# Substitutions in an antibody Fv against a DUF2442 protein

The target is a DUF2442 domain-containing protein from Pseudomonadota.

Target sequence: MIKLKSTESKDGYRLLLHFSDNTCGTYDFTPFIEAATEMTTPLSDPPFFSRYFIELGALAWPNGFDLSAESLHRRLQESGGLRNNAEAA

Starting Fv, numbered sequentially along each chain: VH: QVQLVQSGAEVKKPGASVKVSCKASGYTFLSSYIHWVRQAPGQGLEWMGRILIRLDKAKYAPRLQDRVTMTRDTSTSTVYMELSSLRSEDTAVYYCARFFSEKGVSKSVWGQGTTVTVSS VL: DVVMTQSPLSLPVTLGQPASISCKSSQSLDNDDGLLTLNWFQQRPGQSPRRLIYKISKRASGVPDRFSGSGSGTDFTLKISRVEAEDVGVYYCMQQGPTSSTFGQGTRLEIK

Structure prediction before any mutation:
């Protein structure tokens, strides 16, 4: 089971995601925000977007929007953005 | 209170364009998205599109996307829907609507509707 | 494009009796990211619509608990446990997706 180990902010709506299988990738959350649901629209506010956290291996925001690590991993893999962390420093 | 107030009724000829305004008040305009929905006389609701205010990004119903444009003006907290190349079948009441959740409570607000009549 | 089909299109009901409205989608609305979902709306005569149910089964603010929504995949249902006179109107389901949304054709509820 893939879990999110750590996450760091990049510019815009991008986050660098580190997964439990020693892979990583930068994910652009702009498409989730552009879907314009009740749960994703608050993420369009940059201070609110920066309040992400990891809960039980998933990515979450204070309003209850969350995404599983497996969903994020699959999306990165499908877009060619998933990289292997050859070795942790 | 959260309100959406739309512009007044319009009568247009075929081939013209119409631009309906929807002025928002009582909430943070940038933190919203606005749907446009129309209803022809005696007919059901038809989704036309929606605009995400902060990013100024719209999605449109496929059958209308060549004729509809949604824009906003953050200085006046107003959303616009423009429909071009009008036909008689575009005669309808046009609504703007906001769906939102705050503190776990879901709400919706609809404008009062704008009647657009297309007749030769 | 996702087509939403409601049945019945006309629903006469005796006051105090239950009512049930079906909505079927041409594509599954199951998803793991919450971007594709189903709403129910009520439009009373001469009024703007209002949202009754969002996320398939959640009641919007101020909606009485006699309204309930359920379903998954392609099959969805709105139920009214005991119809009241104020429930007269047209009911619409709407799929809400990341690129587009689609209403069903509506079900007119009336008291017989």
């Amino acid at each position: 089971m893939i879990k999110l180990k750590s996450t760091e902010s990049k510019d815009g709506y991008r986050l660098l995601l580190h997964f439990s299988d020693n892979t990583c990738g930068t994910y652009d959350f702009t498409p989730f925000i552009e879907a314009a649901t009740e749960m994703t629209t608050p993420l369009s506010d940059p201070p609110f977007f920066s309040r992400y956290f990891i809960e039980l291996g998933a990515l979450a925001w204070p309003n209850g929007f969350d995404l599983s690590a497996e969903s994020l991993h699959r999306r990165l893999q499908e877009s060619g953005g998933l990289r292997n962390n050859a070795e942790a420093a | 209170q959260v309100q959406l107030v739309q512009s007044g009724a319009e009568v247009k000829k075929p081939g013209a364009s119409v631009k309906v305004s929807c002025k928002a008040s009582g909430y943070t305009f940038l933190s919203s998205y606005i749907h446009w929905v129309r209803q022809a006389p005696g007919q059901g609701l038809e989704w036309m599109g929606r605009i995400l205010i902060r990013l100024d990004k719209a999605k449109y119903a496929p059958r209308l996307q060549d004729r509809v444009t949604m824009t906003r003006d953050t200085s006046t907290s107003t959303v616009y829907m423009e429909l071009s190349s009008l036909r008689s079948e575009d005669t309808a009441v046009y609504y703007c609507a906001r769906f939102f959740s705050e503190k776990g409570v879901s709400k919706s607000v609809w404008g009062q509707g704008t009647t657009v009549t297309v007749s030769s | 494009d996702v087509v939403m089909t409601q049945s019945p299109l006309s629903l006469p009901v005796t006051l105090g009796q239950p009512a049930s409205i079906s909505c079927k989608s041409s594509q599954s609305l199951d998803n793991d990211d919450g971007l594709l979902t189903l709403n129910w709306f009520q439009q009373r005569p001469g009024q703007s619509p209002r949202r009754l149910i969002y996320k398939i089964s959640k009641r919007a603010s101020g909606v009485p608990d006699r309204f309930s929504g359920s379903g998954s995949g392609t099959d969805f249902t709105l139920k009214i446990s005991r119809v009241e006179a104020e429930d007269v109107g047209v009911y619409y389901c709407m799929q809400q997706g990341p690129t587009s949304s689609t209403f069903g054709q509506g079900t007119r509820l009336e008291i017989k």

Nothing here is measured: all structures and outcomes are computed predictions.

## Design 1

How would heavy-chain p.Phe100Asn change the interaction with the target?

Result: It is predicted to weaken it greatly, so the starting design remains the reference, our best so far.

Phe100, in CDR-H3, only grazes target Glu38, yet with asparagine the complex cannot be modelled reliably. So slight a contact does not explain the loss; perhaps the aromatic ring supports the loop's shape.

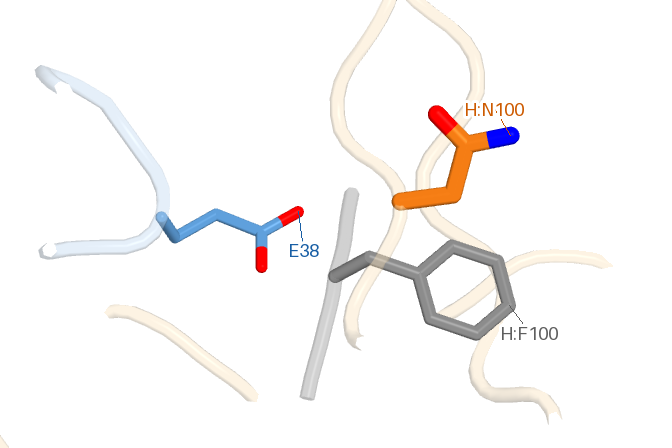
Heavy-chain p.Phe100Asn beside target Glu38, with the old side chain gray, the new one orange and the target blue. In every panel, a dashed line is a polar contact in that particular model; the description keeps to bonds found in a majority of the models.

## Design 2

Can heavy-chain p.Ser32Asn with light-chain p.Lys55Val and p.Gln96Leu be regarded as beneficial for engaging the target?

Result: No, the combination is predicted to be detrimental.

The original contacts are faint: Ser32 with target Thr41, Lys55 with target Met39, and Gln96 with the target's Ala36–Glu38 loop. The variant has no dependable placement, and we cannot single out a culprit.

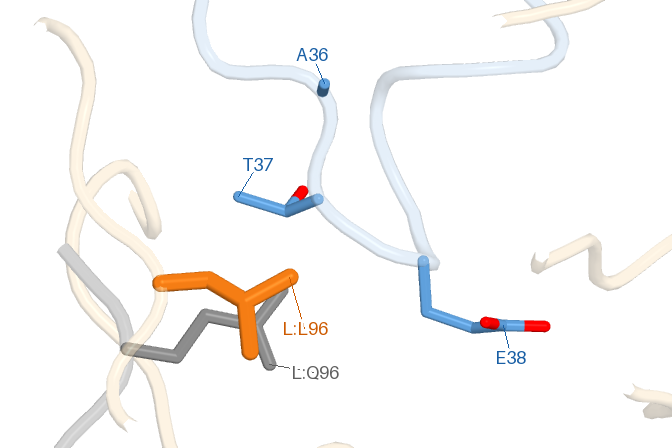
Light-chain p.Gln96Leu beside target Ala36, Thr37 and Glu38.

## Design 3

Does the light-chain p.Gln96Glu variant show enhanced affinity over the reference?

Result: Yes, predicted affinity is enhanced, and this becomes the reference.

Where glutamine merely brushes the target loop, this CDR-L3 glutamate rests against Thr37 and hydrogen-bonds to the Glu38 backbone. Heavy-chain Ser101 gains a hydrogen bond to target Glu38, and heavy-chain Arg50 switches from the backbone of target Glu34 to that of Ala36. A closer fit to the loop apparently outweighs having two negative charges near each other.

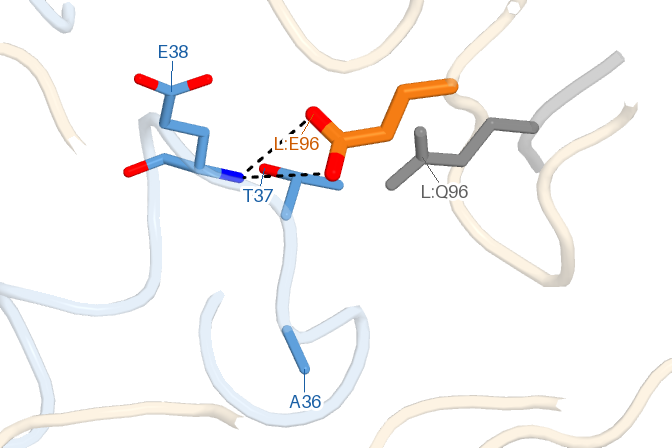
Light-chain p.Gln96Glu with target Ala36, Thr37 and Glu38.

## Design 4

How would light-chain p.Glu96Arg change the interaction?

Result: It is expected to weaken it, so Glu96 stays.

A positive charge near target Glu38 sounds attractive, but no salt bridge forms. Arginine keeps the contact with target Thr37 and loses the backbone hydrogen bond, while heavy-chain Arg50 returns to target Glu34. Fit seems to matter more here than charge.

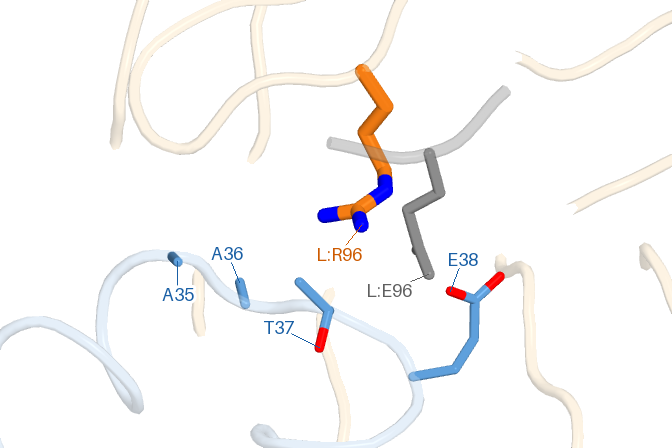
Light-chain p.Glu96Arg with target Ala35 through Glu38.

## Design 5

Can heavy-chain p.Thr28Asn and p.Tyr33Ala with light-chain p.Asp32Glu be considered beneficial?

Result: Yes, the predicted benefit is large, and all three enter the reference.

In CDR-L1, the longer Glu32 turns a marginal approach into packing against target Ser71 and a salt bridge with Arg74. In CDR-H1, alanine gives up Tyr33's packing against target Thr37, Glu38 and Thr41, while position 28 makes no lasting contact either way. Heavy-chain Leu52 regains target Ala36. Better reach, less crowding or both could be responsible.

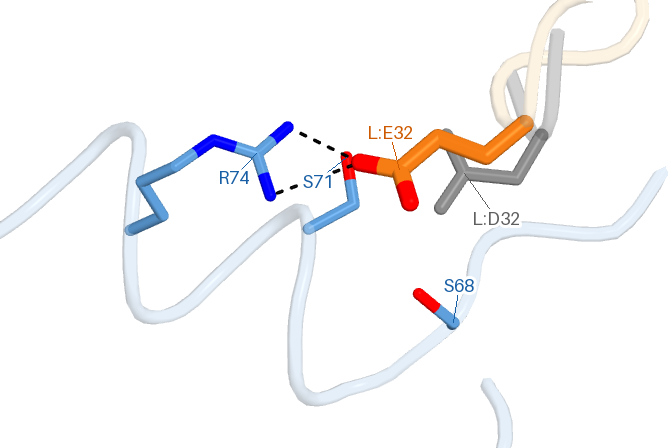
Light-chain p.Asp32Glu near target Ser68, Ser71 and Arg74.

## Design 6

Do heavy-chain p.Leu30Pro and p.Phe99Asn with light-chain p.Asn39Asp enhance affinity over the reference?

Result: No, computed affinity is sharply diminished.

Asn99 in CDR-H3 engages the target more than phenylalanine does, bonding to the Ala36 backbone and lying against Glu38. However, heavy-chain Arg50 loses its bond to target Ala36, and heavy-chain Leu52 leaves target Thr41 and Ser44. Position 30 still skims target Ser44, while position 39 loses its faint contact with target Glu38. The new contacts may come at the expense of better ones.

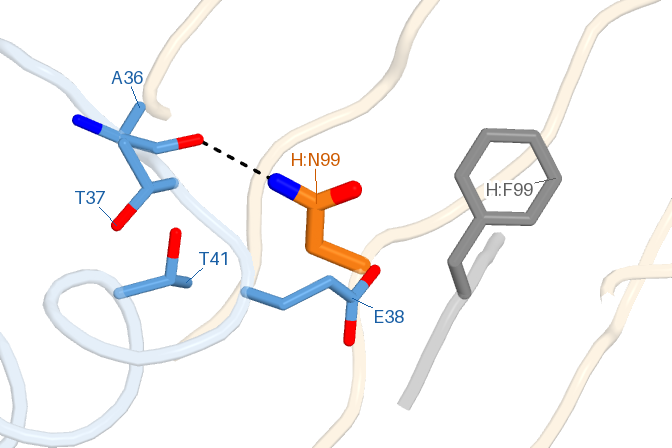
Heavy-chain p.Phe99Asn among target Ala36, Thr37, Glu38 and Thr41.

## Design 7

What would heavy-chain p.Ile53Leu do to the interaction?

Result: It would weaken it, according to the prediction.

Neither side chain holds a contact with the target, so contacts offer no explanation. Isoleucine's branching close to the backbone might help shape CDR-H2.

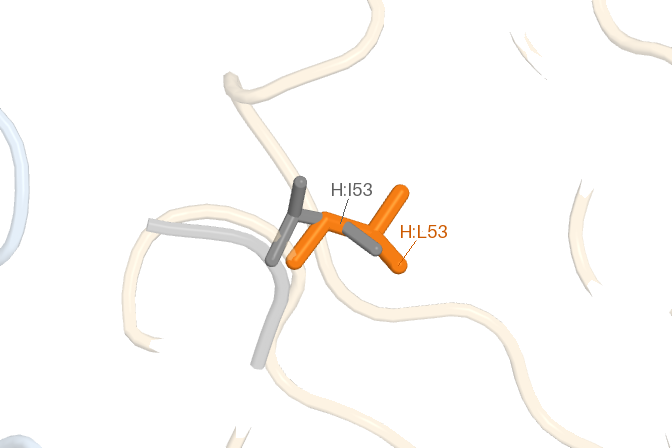
Heavy-chain p.Ile53Leu, with no target residue near enough to draw.

## Design 8

Can heavy-chain p.Leu30Val, p.Ser32Asn and p.Phe99Arg be regarded as beneficial?

Result: No, they are modelled as strongly detrimental.

All three positions barely reach the target before or after, and Arg99 forms no salt bridge with target Glu38. Heavy-chain Arg50 trades the backbones of target Ala35 and Ala36 for that of Glu34, suggesting an indirect disturbance of the fit.

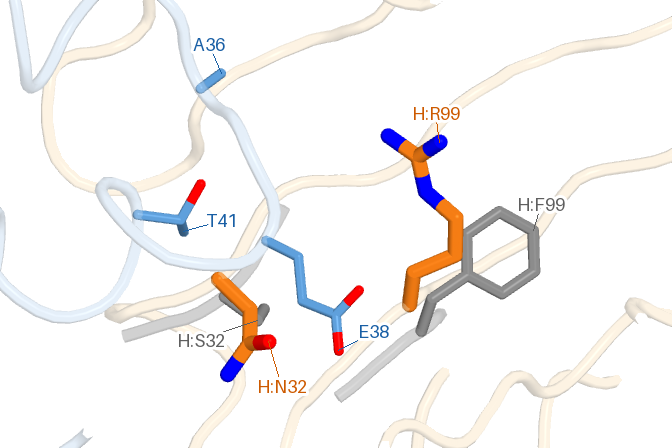
Heavy-chain p.Phe99Arg and p.Ser32Asn with target Ala36, Glu38 and Thr41.

## Design 9

Does the light-chain p.Asp33Glu variant show higher affinity than the reference?

Result: No, predicted affinity is comparable, and Asp33 is kept.

Either acid in this CDR-L1 position lies against target Phe32 and Leu67, hydrogen-bonds to Ser71 and pairs with Arg75. Aspartate already reaches these partners, so extra length presumably adds little.

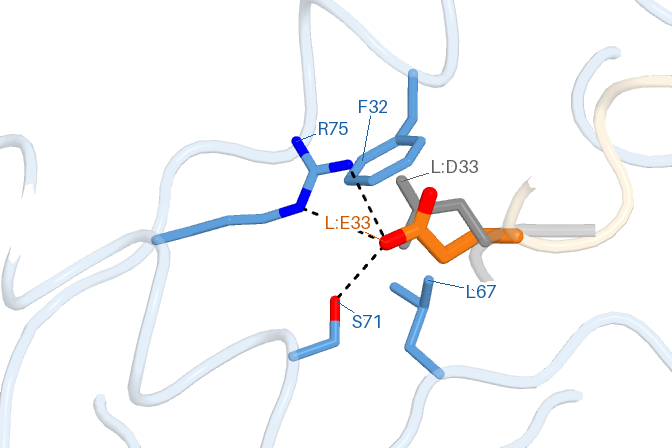
Light-chain p.Asp33Glu with target Phe32, Leu67, Ser71 and Arg75.

## Design 10

How would light-chain p.Glu96Arg change the interaction when made in the current reference?

Result: It is predicted to weaken it severely.

Arginine stays against target Thr37 but bonds to the backbones of Ala35 and Ala36 instead of Glu38. Heavy-chain Arg50 loses its bonds to those same alanines, so the two arginines may be competing.

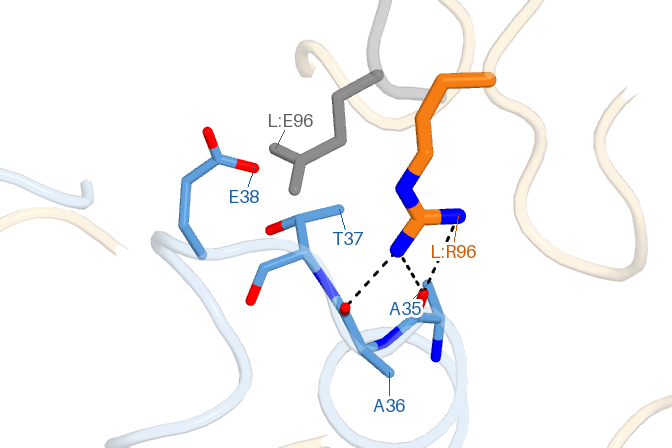
Light-chain p.Glu96Arg beside target Ala35, Ala36, Thr37 and Glu38.

## Design 11

Is heavy-chain p.Leu52Ile with light-chain p.Glu32Asp and p.Glu96Arg beneficial for engagement?

Result: No, the computed effect is highly detrimental.

Arg96 now does form a salt bridge with target Glu38, but heavy-chain Arg50 again loses its bonds to target Ala35 and Ala36. Ile52 exchanges target Ile33, Thr41 and Ser44 for Glu34, and Asp32 keeps target Arg74 but loses Ser71. The blame cannot be divided, but an added salt bridge does not rescue the set.

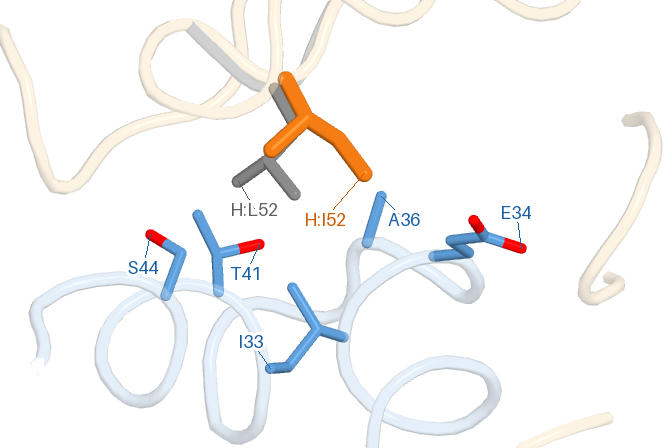
Heavy-chain p.Leu52Ile among target Ile33, Glu34, Ala36, Thr41 and Ser44.

## Design 12

Do heavy-chain p.Arg54Asn and p.Leu55Trp with light-chain p.Gly97Asn enhance affinity?

Result: No, modelled affinity is diminished.

In CDR-H2, Leu55 touches only target Tyr13, whereas tryptophan also covers Thr30, Ile33, Glu34 and Ser44. Asn54 still bonds to target Ser44 but forfeits the Asp45 salt bridge and the packing against Pro46. Position 97 stays marginal, near target Thr37. Broader coverage may not repay the loss of the long, charged arginine.

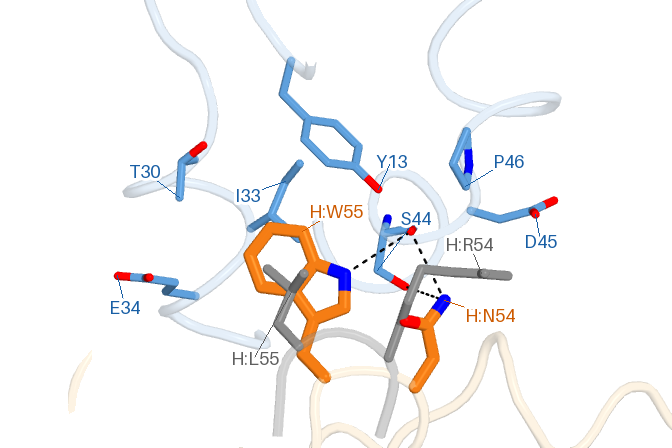
Heavy-chain p.Leu55Trp and p.Arg54Asn with target residues including Tyr13, Ile33, Ser44 and Asp45.

## Design 13

How would heavy-chain p.Ser31Ala alter the interaction?

Result: The prediction is that it likely wouldn't, and Ser31 stays.

Both residues only skirt target Thr41 and Asp45, so this CDR-H1 hydroxyl appears dispensable. Small contact losses at heavy-chain Arg54 and Ser101 carry no evident cost.

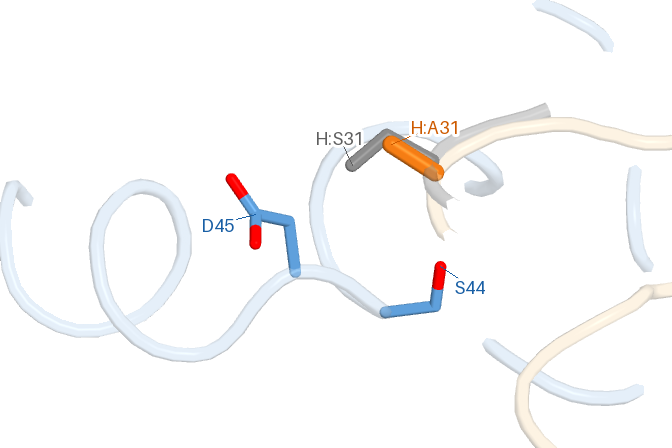
Heavy-chain p.Ser31Ala near target Ser44 and Asp45.

## Design 14

Can heavy-chain p.Arg50Ser be regarded as beneficial?

Result: No, it is predicted to be detrimental.

This CDR-H2 arginine donates hydrogen bonds to the backbones of target Ala35 and Ala36; serine, probably too short, makes no stable contact. Heavy-chain Lys57 gains a salt bridge with target Glu34 and heavy-chain Lys59 bonds to target Ala35, without making up the difference.

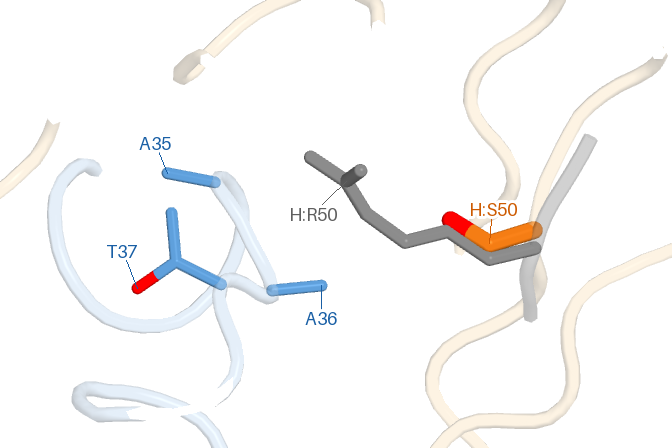
Heavy-chain p.Arg50Ser beside target Ala35, Ala36 and Thr37.

## Design 15

Does the variant with heavy-chain p.Leu52Ile and p.Lys57Leu and light-chain p.Gly34Phe show enhanced affinity?

Result: No, expected affinity is greatly diminished.

Where glycine scarcely reaches, Phe34 lies along the target's Phe65–Leu67 strand, but light-chain Leu35 loses target Phe65 and light-chain Glu32 loses target Ser71. Ile52 lets go of target Ile33 and Ser44, while Leu57 still meets target Glu34, now without a complementary charge. The new ring may displace its neighbours, though any of the three substitutions could contribute.

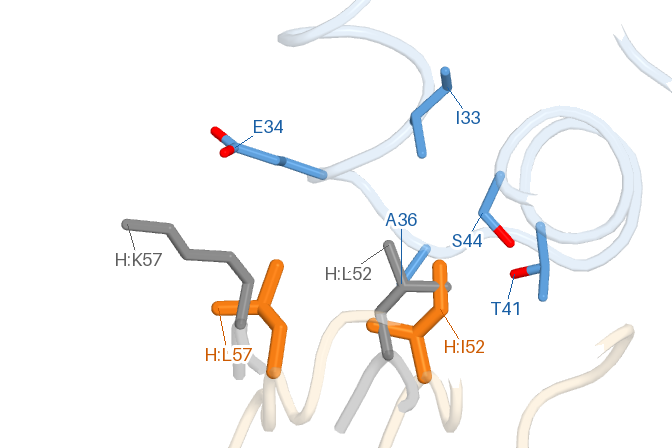
Heavy-chain p.Leu52Ile and p.Lys57Leu with target Ile33, Glu34, Ala36, Thr41 and Ser44.

## Design 16

How would heavy-chain p.Arg50Gln and p.Lys59Tyr with light-chain p.Glu32Gln change the interaction?

Result: They are predicted to weaken it.

Gln50 keeps the backbone bond to target Ala36 but not Ala35. Tyr59 swaps packing against target Ala35 for Ala36 and bonds to the Glu34 backbone. Neutral Gln32 offers target Arg74 a hydrogen bond in place of a salt bridge. These uncharged replacements plausibly grip less well, though their effects are not separated.

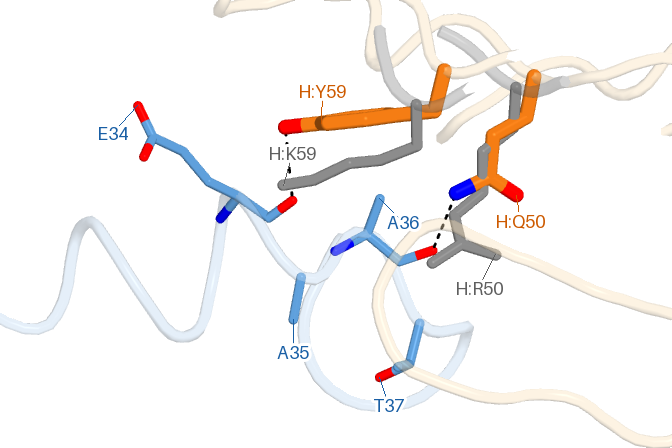
Heavy-chain p.Arg50Gln and p.Lys59Tyr with target Glu34 through Thr37.

## Which design comes out ahead?

Design 5 is the best overall, with a confidently modelled interface and a large predicted gain over the start. It carries heavy-chain p.Thr28Asn and p.Tyr33Ala and light-chain p.Asp32Glu and p.Gln96Glu.

Final sequence: VH: QVQLVQSGAEVKKPGASVKVSCKASGYNFLSSAIHWVRQAPGQGLEWMGRILIRLDKAKYAPRLQDRVTMTRDTSTSTVYMELSSLRSEDTAVYYCARFFSEKGVSKSVWGQGTTVTVSS VL: DVVMTQSPLSLPVTLGQPASISCKSSQSLDNEDGLLTLNWFQQRPGQSPRRLIYKISKRASGVPDRFSGSGSGTDFTLKISRVEAEDVGVYYCMQEGPTSSTFGQGTRLEIK

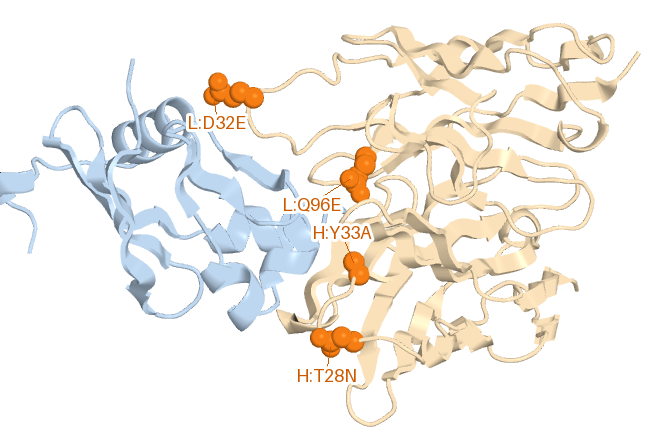
The whole final complex, target pale blue and binder pale orange, with side chains that differ from the start as orange spheres.

## What does this target want from a binder?

Along target Ala35–Glu38, the predictions favor hydrogen bonds to the backbone, made by a long donor at heavy-chain Arg50 and by light-chain Glu96. Heavy-chain Ser101 and light-chain Arg51 supply polar and positive partners for target Glu38.

On either side, they favor complementary charge: light-chain Glu32 and either acid at light-chain 33 face target Arg74 and Arg75, while heavy-chain Arg54 faces target Asp45. Leucines provide nonpolar packing, with heavy-chain Leu52 against target Ile33, Ala36, Thr41 and Ser44, heavy-chain Leu55 against target Tyr13, and light-chain Leu35 against target Phe32 and Phe65. A small residue is accommodated at heavy-chain 33.

The predictions disfavor arginine at light-chain 96, shortening heavy-chain Arg50, and changes that shift that residue toward target Glu34. They also favor keeping heavy-chain Ile53 and Phe100, despite their little or no target contact, and more tentatively heavy-chain Leu52 and Phe99, which change only in combinations. Be wary of any new contact that costs an established one.